# Nanobody substitutions against a Streptomyces gardneri SH3 domain-containing protein

The target, an SH3 domain-containing protein from Streptomyces gardneri: MAELNSCGYDVAGSNVNLLSGAGTRHASLGHLTCGDQVDVERKSGGWYRVTLSERSRSGIRAGTVEWVAERHLKPSVCTQLPD

The starting nanobody, numbered sequentially like the target: EVQLVESGGGLVQPGGSLRLSCAASGRTISELNVAWFRQAPGQEREFVAGIKRYSRIALYADSVRGRFTNSRDNSKNTLYLQMNSLRAEDTAVYYCAANEKRPRPFNPSSGEFDYWGQGTLVTVSS

In silico complex, binder last:
């Protein structure tokens, strides 16, 4: 059973490709950078299929669903602010 | 203007199940950050479950993880909370909440939500 973090993933790096498929041979549709966050709903090999809930720092629009290499993503921490 | 209407609350025995619905109007629900909160008497509202806009990945409070499932049905513009293995401590008024955009990271505090439903009472009792 693949273990995916429901709190999302942080992009760890600069100029991280957002690809049209799982693998380096697929077209790049733009880039993500450190500070961007994505949700991952599934993976294939070393590639995660990600959804952007917010516009990326590089201007990729919210709602975009594409592929990012797993090594460029770190799991986010699920933290609630105290009330 | 976003409107949210909850339904599905009621009385259920411990170990039972209940499904809450939150019908949205005025906006497409997939374009909103949405969440369920609950409030027991004498308590602050607490986060139960949420889904970031455009995402299908639900976030859960630890107290409900594995028992509750939060989902969105875009064709009906409705948010659902399936509650299984209910316990007495789940007794509360459950509220649907939404906002359009918020600072990152996603913060499930009640103060970050602009739109609220009227609430629906869930009572878990023998």
């Amino acid at each position: 059973m693949a273990e995916l973090n429901s709190c999302g993933y942080d992009v760890a790096g600069s100029n991280v490709n957002l690809l049209s498929g799982a693998g380096t041979r697929h077209a790049s549709l733009g880039h993500l950078t450190c500070g961007d966050q994505v949700d991952v709903e599934r993976k294939s090999g070393g590639w995660y299929r990600v959804t952007l809930s917010e516009r990326s720092r590089s201007g990729i629009r919210a709602g975009t669903v594409e592929w990012v290499a797993e090594r460029h993503l770190k799991p986010s921490v699920c933290t609630q602010l105290p009330d | 203007e976003v409107q949210l209407v909850e339904s599905g609350g009621g009385l259920v025995q411990p170990g039972g199940s209940l499904r809450l619905s939150c019908a949205a109007s005025g906006r497409t629900i997939s374009e909103l950050n949405v969440a369920w909160f609950r409030q027991a008497p004498g308590q602050e509202r607490e986060f139960v479950a949420g889904i970031k806009r455009y995402s299908r990945i639900a976030l859960y409070a630890d107290s409900v993880r594995g028992r509750f499932t939060n989902s969105r049905d875009n064709s009906k513009n409705t948010l659902y909370l399936q509650m299984n293995s209910l316990r007495a401590e789940d007794t509360a008024v459950y509220y649907c909440a939404a906002n359009e955009k918020r600072p990152r990271p996603f913060n499930p505090s009640s103060g970050e939500f602009d739109y609220w439903g009227q609430g629906t009472l869930v009572t878990v009792s023998s």

All structures and binding effects here are computed, not measured, and may be mistaken.

## Y54H, R56Q and I57F

In the nanobody's CDR2, Y54 rests against target S53, A62 and G63, R56 forms a salt bridge with target E41, and I57 touches target S6. How does this design compare with the start in predicted affinity?

It falls short. The variant cannot be placed reliably on the target, so its contacts are unknown and no single substitution can be blamed.

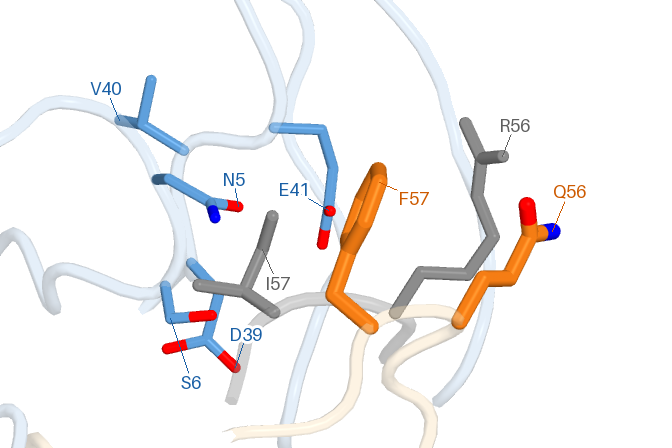
I57F and R56Q near target S6 and E41, with old side chains gray, new ones orange and target residues blue. Each close-up shows one of several predicted models, with close polar atoms joined by dashes; some don't hold up in repeat predictions, and the text doesn't count them.

## Y54W, P105K and S110A

Besides Y54, this changes CDR3 residues P105 and S110, which graze target Q37 and D83. Is predicted binding strength sacrificed?

Yes, and the binding arrangement becomes uncertain. Tryptophan may be too bulky for the Y54 site, though either CDR3 change could matter.

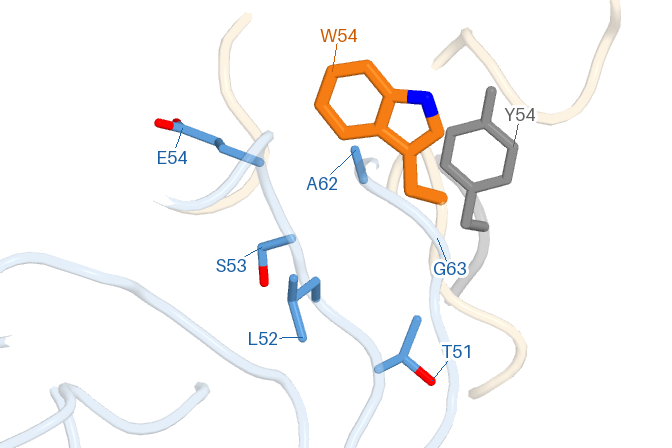
Y54W beside target S53, A62 and G63.

## R53K, R56S and P105F

Nanobody R53, in CDR2, hydrogen-bonds to target S53 and pairs with target E54. R56 reaches target E41, and P105 skims target Q37. Is the predicted effect beneficial, detrimental or neutral?

Detrimental, with no dependable placement. Lysine keeps the positive charge, so the other substitutions seem likelier causes.

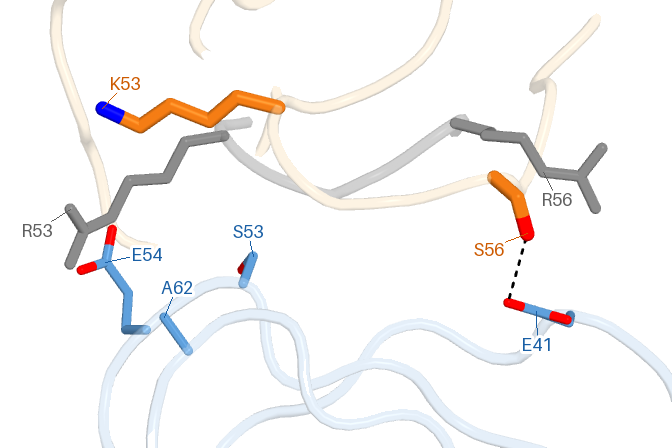
R53K and R56S near target E41, S53 and E54.

## R53Q, Y54F and R56T

These replace the arginines paired with target E54 and E41 and the tyrosine lying on target S53, A62 and G63. Is this design predicted to bind worse than the start?

Yes, and its position is unresolved. Removing positive charge opposite acidic residues may hurt, as may losing the tyrosine hydroxyl.

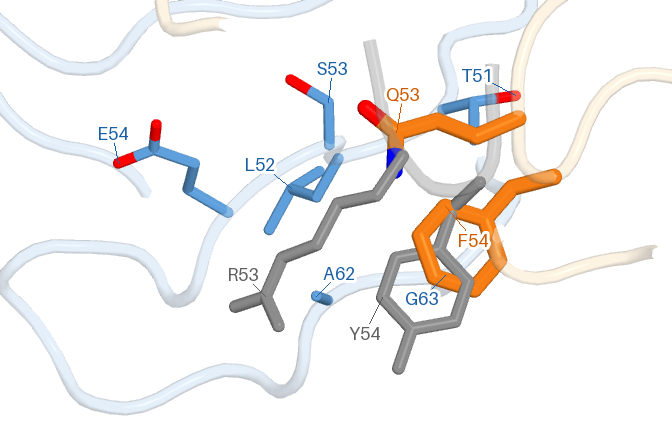
Y54F and R53Q by target S53, E54, A62 and G63.

## S55N, L59Q and K101Q

In CDR2, S55 hydrogen-bonds to target D39 and L59 leans on target C7. In CDR3, K101 brushes target E54. How does predicted affinity compare with the start?

It is lower. Each new amide could form hydrogen bonds, but without a trustworthy complex the contacts offer no explanation.

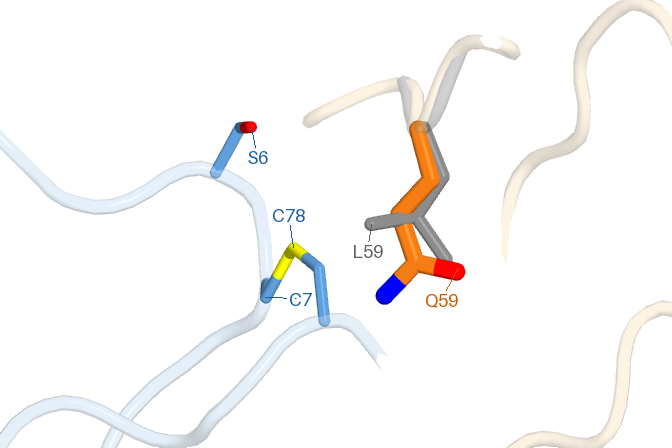
L59Q, overlaid on the earlier design's pose, near target S6, C7 and C78.

## Y54M, R56K, P105N and P108V

Y54 covers target S53, A62 and G63, and R56 pairs with target E41. In CDR3, P105 grazes target Q37 and P108 meets target Q80. Does this cost predicted binding strength?

It does, leaving the orientation unclear. Keeping the charge at 56 is not enough here, perhaps because the aromatic ring and loop-stiffening prolines are gone.

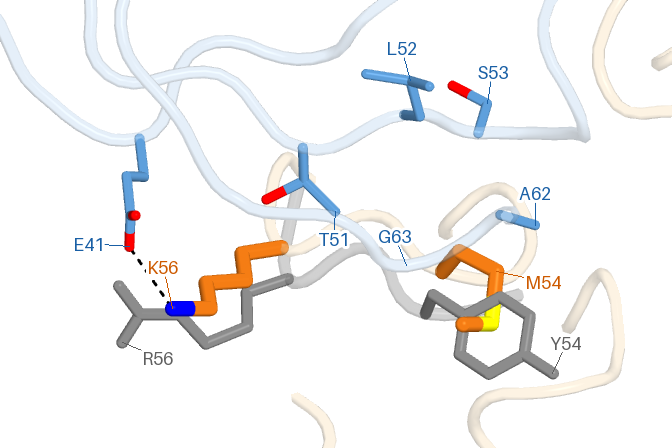
Y54M and R56K near target E41, S53, A62 and G63.

## Y54V, S55T and K101R

Y54 lies on the same target patch, S55 bonds to target D39, and K101 lightly touches target E54. Should we expect a beneficial, detrimental or neutral effect?

The prediction is detrimental, with no settled fit. Valine and threonine both branch close to the backbone and may crowd this CDR2 turn.

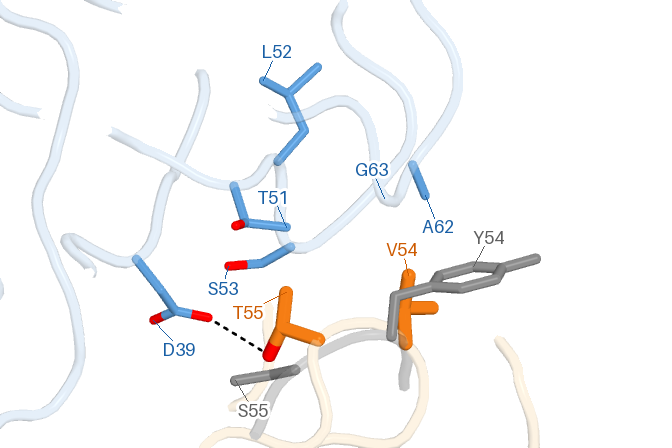
Y54V and S55T beside target D39, S53, A62 and G63.

## N33G, Y54L, N107Y and S109R

N33, in CDR1, has no lasting target contact. Y54 sits against target S53, A62 and G63, while CDR3's N107 touches target L81 and S109 skims target D83. Is modelled binding worse than the start's?

Yes, and the interface is undefined. Leucine is hydrophobic but may be a poor stand-in for a flat ring, although the other changes cloud that reading.

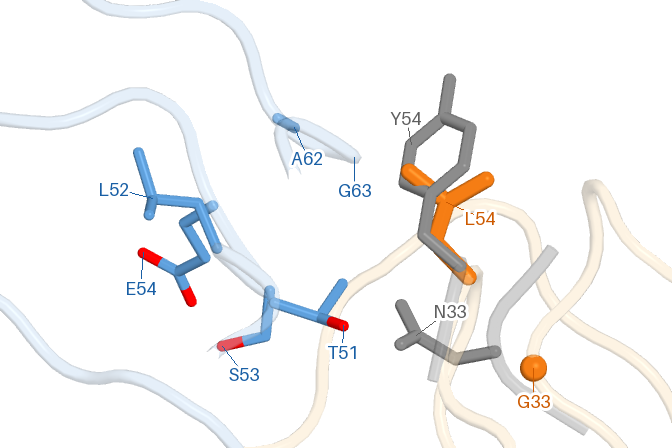
Y54L and N33G with target S53, E54, A62 and G63.

## R53H, Y54R, L59F and P105T

R53 and Y54 engage the target around S53, L59 meets target C7, and P105 brushes target Q37. Where does predicted affinity stand against the start?

Below it, with no convincing placement. Histidine is mostly uncharged, and an arginine one position along may not restore the pairing with target E54.

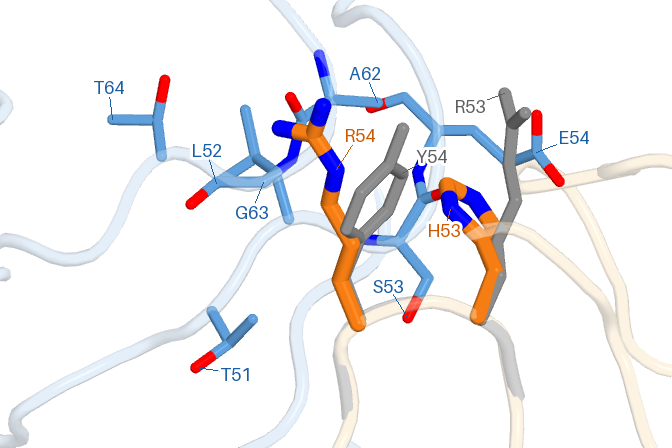
Y54R and R53H, overlaid on the earlier design's pose, near target S53, E54 and G63.

## R53Y, R102N and S109T

R53 forms a salt bridge with target E54, which CDR3's R102 also grazes. S109 just reaches target D83. Is binding strength expected to suffer?

Yes, and the geometry is uncertain. Both arginines near target E54 are gone, which plausibly weakens attraction to that acidic spot.

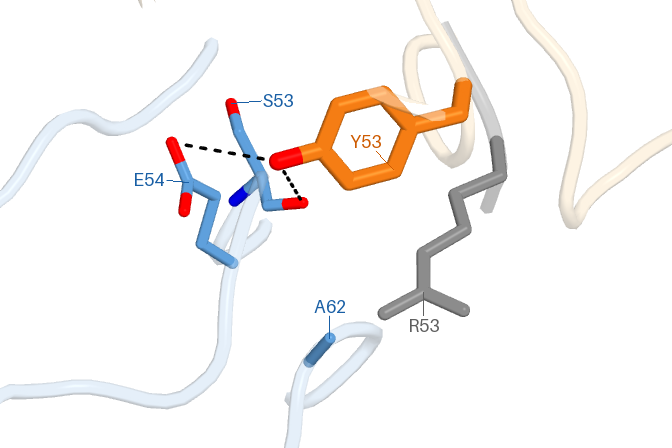
R53Y near target S53, E54 and A62.

## R53F, R56N and L59A

The old CDR2 side chains contact target S53 and E54, E41, and C7, respectively. Is the modelled change beneficial, detrimental or neutral?

Detrimental, again without a reliable complex. Phenylalanine and asparagine cannot form salt bridges, and alanine may be too short to reach target C7.

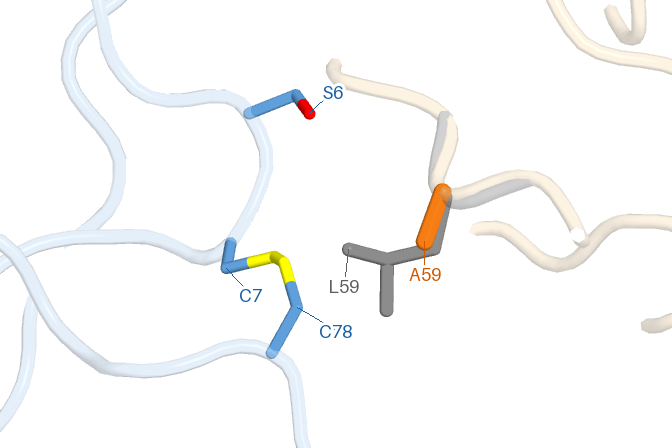
L59A, overlaid on the earlier design's pose, near target S6, C7 and C78.

## Y54K, I57T, N107Y and S110R

Y54 lies on target S53, A62 and G63, I57 on target S6, and N107 on target L81. S110 skims target D83. Is this design worse in predicted binding?

Yes, and its placement is unclear. Adding positive charge does not by itself seem to suit this target, so where the charge sits probably matters.

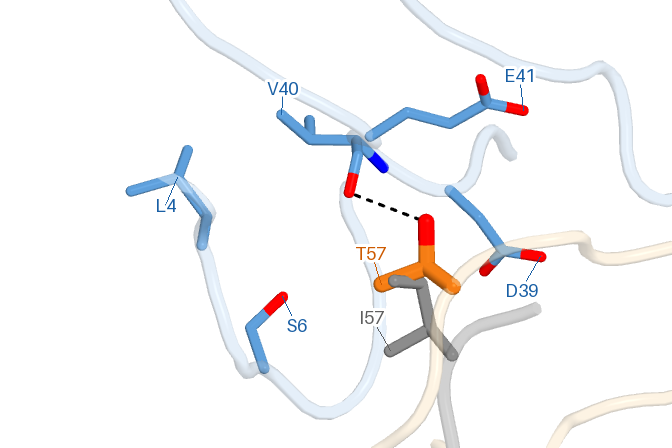
I57T near target S6, D39 and V40.

## R53K, L59R and P103I

R53 engages target S53 and E54, L59 rests on target C7, and CDR3's P103 makes no steady contact. How does predicted affinity compare with the start?

This design outperforms it and becomes the best design so far, with all three substitutions carried forward.

The nanobody shifts. K53 keeps the backbone hydrogen bond to target S53 and the salt bridge with E54. R59 still touches target C7, but also hydrogen-bonds to the backbone of target S6 and C7 and pairs with target D39. I103 has no steady contact. Meanwhile I57 leaves target S6, P108 leaves target Q80, and R104 loses its bond to target G35.

L59R is the likeliest contributor, though it is not tested alone. Arginine combines a long stem for packing with a charged tip suited to backbone oxygens and acids, a combination that glutamine, phenylalanine and alanine lack.

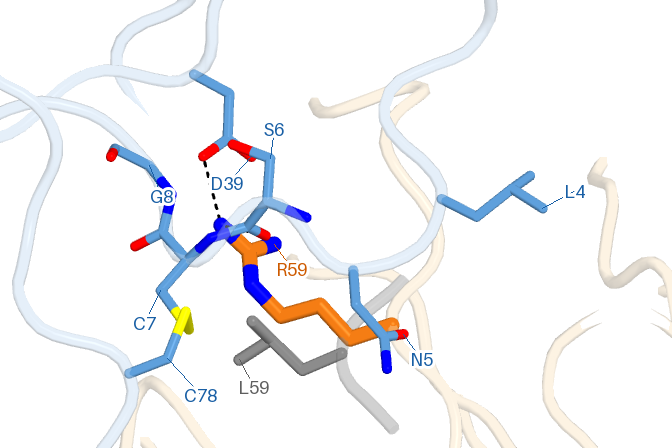
L59R among target S6, C7 and D39.

## K52S, Y54T, S55D and N107P

In CDR2, K52 pairs with target D39 and touches target S53, Y54 covers target S53, A62 and G63, and S55 bonds to target D39. N107 now grazes target Q80. Is predicted strength sacrificed relative to the best design so far?

Yes, by a large margin, and no credible complex emerges. Removing a lysine and adding an aspartate beside target D39 probably turns attraction into repulsion. The loss of Y54 may compound this.

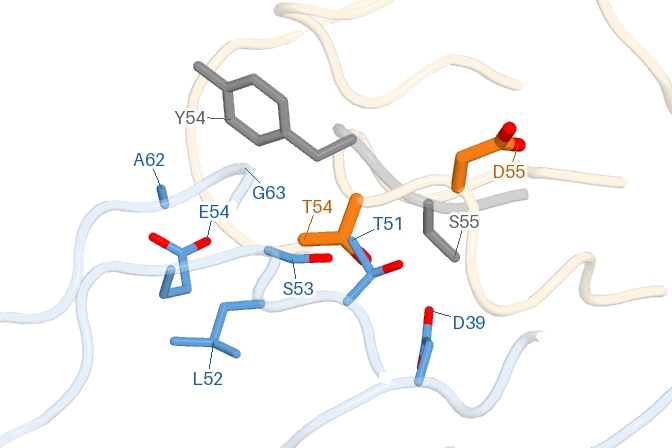
Y54T and S55D, overlaid on the earlier design's pose, near target D39, S53, A62 and G63.

## S30R, R56P, E100T and P105Q

In the best design so far, CDR1's S30 and CDR3's E100 and P105 have no steady target contacts, and R56 only brushes target E41. Is the predicted effect beneficial, detrimental or neutral?

Strongly beneficial. This becomes the best design so far, and all four substitutions stay.

The nanobody shifts again. Q105 nestles against target C7, C78 and T79, hydrogen-bonding to the backbone of V77 and T79 and to the T79 side chain. R30 bonds to the backbone of target G63, P56 rests on target E41, and T100 makes no steady contact. Framework F47 now meets target L81, I57 regains target S6, and R59 bonds to the backbone of target T79.

Glutamine's amide both donates and accepts hydrogen bonds, which suits exposed backbone, and it reaches farther than the asparagine or threonine tried earlier. That makes Q105 a plausible driver, though the gain belongs to the whole set. R56 had already lost its salt bridge, so replacing it probably costs little here.

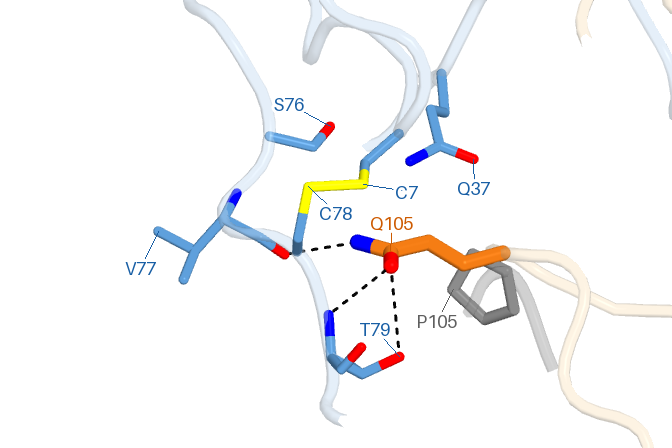
P105Q beside target C7, V77, C78 and T79.

## I57N, F106M and P108L

I57 lies against target S6 and V40. In CDR3, F106 grazes target L81 and P108 rests on target P82. Is this design predicted to bind worse than the best design so far?

No, it is predicted to bind better, and takes that place with all three substitutions.

N57 keeps the contact with target S6 and hydrogen-bonds to the backbone of target V40. M106 and L108 only skim target L81 and P82. Q105 gains a bond to the backbone of target C7, while S55 loses its bond to target D39. Asparagine may satisfy a backbone group that isoleucine and phenylalanine cannot, and that threonine may be too short to reach. Its share of the gain is not isolated.

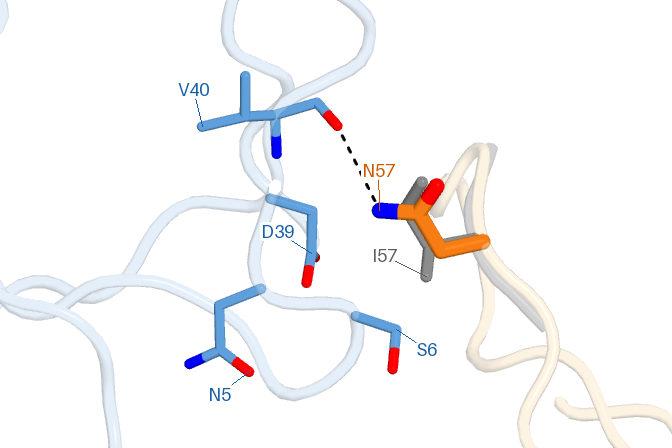
I57N near target S6 and V40.

## I103P, Q105S and M106F

I103 brushes target E54 and M106 brushes target L81, while Q105 bonds to target C7, V77 and T79 and touches C78. How does predicted affinity compare with the best design so far?

It falls far short, and these substitutions are dropped.

S105 and F106 have no steady contacts. P103 settles against target S53 and E54, but K53 loses its bonds to both, and K52 leaves target S53. New contacts from R59 and Y60 to target N5 apparently do not compensate. Serine is probably too short to sustain the glutamine's network, though P103 may also displace CDR2.

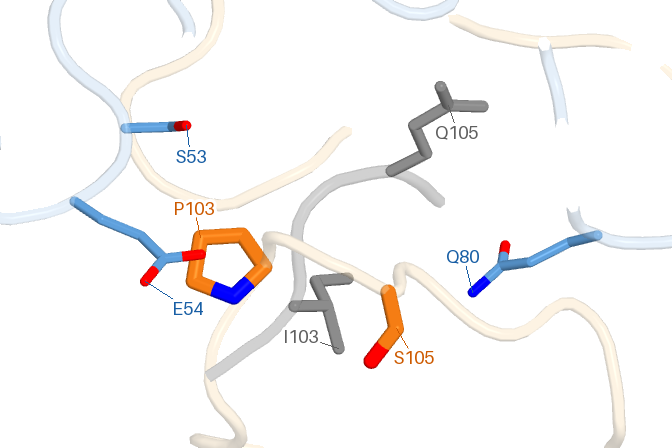
Q105S and I103P, with the old binder overlaid on the new pose, near target S53, E54 and Q80.

## What this target wants from a binder

The best design overall carries S30R, R53K, R56P, I57N, L59R, E100T, P103I, P105Q, F106M and P108L. Its interface is confidently modelled, and it is predicted to bind far better than the start.

Its sequence: EVQLVESGGGLVQPGGSLRLSCAASGRTIRELNVAWFRQAPGQEREFVAGIKKYSPNARYADSVRGRFTNSRDNSKNTLYLQMNSLRAEDTAVYYCAANTKRIRQMNLSSGEFDYWGQGTLVTVSS

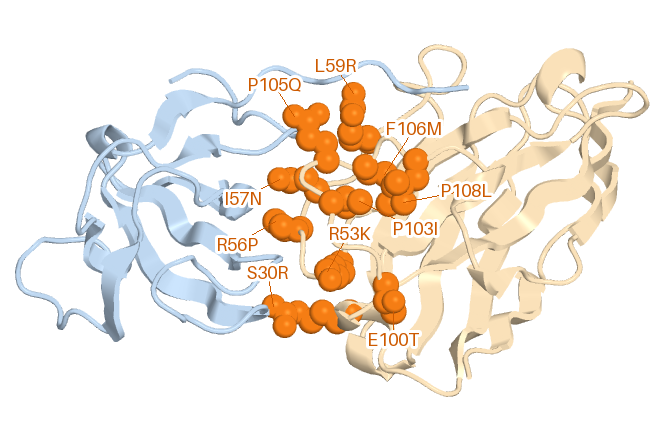
The final complex, with the target pale blue, the nanobody pale orange and side chains that differ from the start as orange spheres.

The predictions favor side chains that can hydrogen-bond to the target's exposed backbone. Nanobody Q105 reaches target C7, V77 and T79, N57 reaches V40, and R30 reaches G63. R59 ends up bonding to target T79 and lying against C7 and L81, without its earlier salt bridge.

They also favor positive charges placed opposite the target's acids: nanobody K52 with target D39, K53 and R102 with E54, and R104 with D10. Packing comes from nanobody Y54 on target S53, A62 and G63, F47 on L81, P56 on E41 and a small S55 beside D39. Every design replacing Y54 is predicted to bind worse, so tyrosine is the prudent choice.

The predictions argue against an acid near target D39, an uncharged residue at nanobody position 53, and a short side chain at 59 or 105. Because substitutions always come in groups, each of these preferences remains an inference.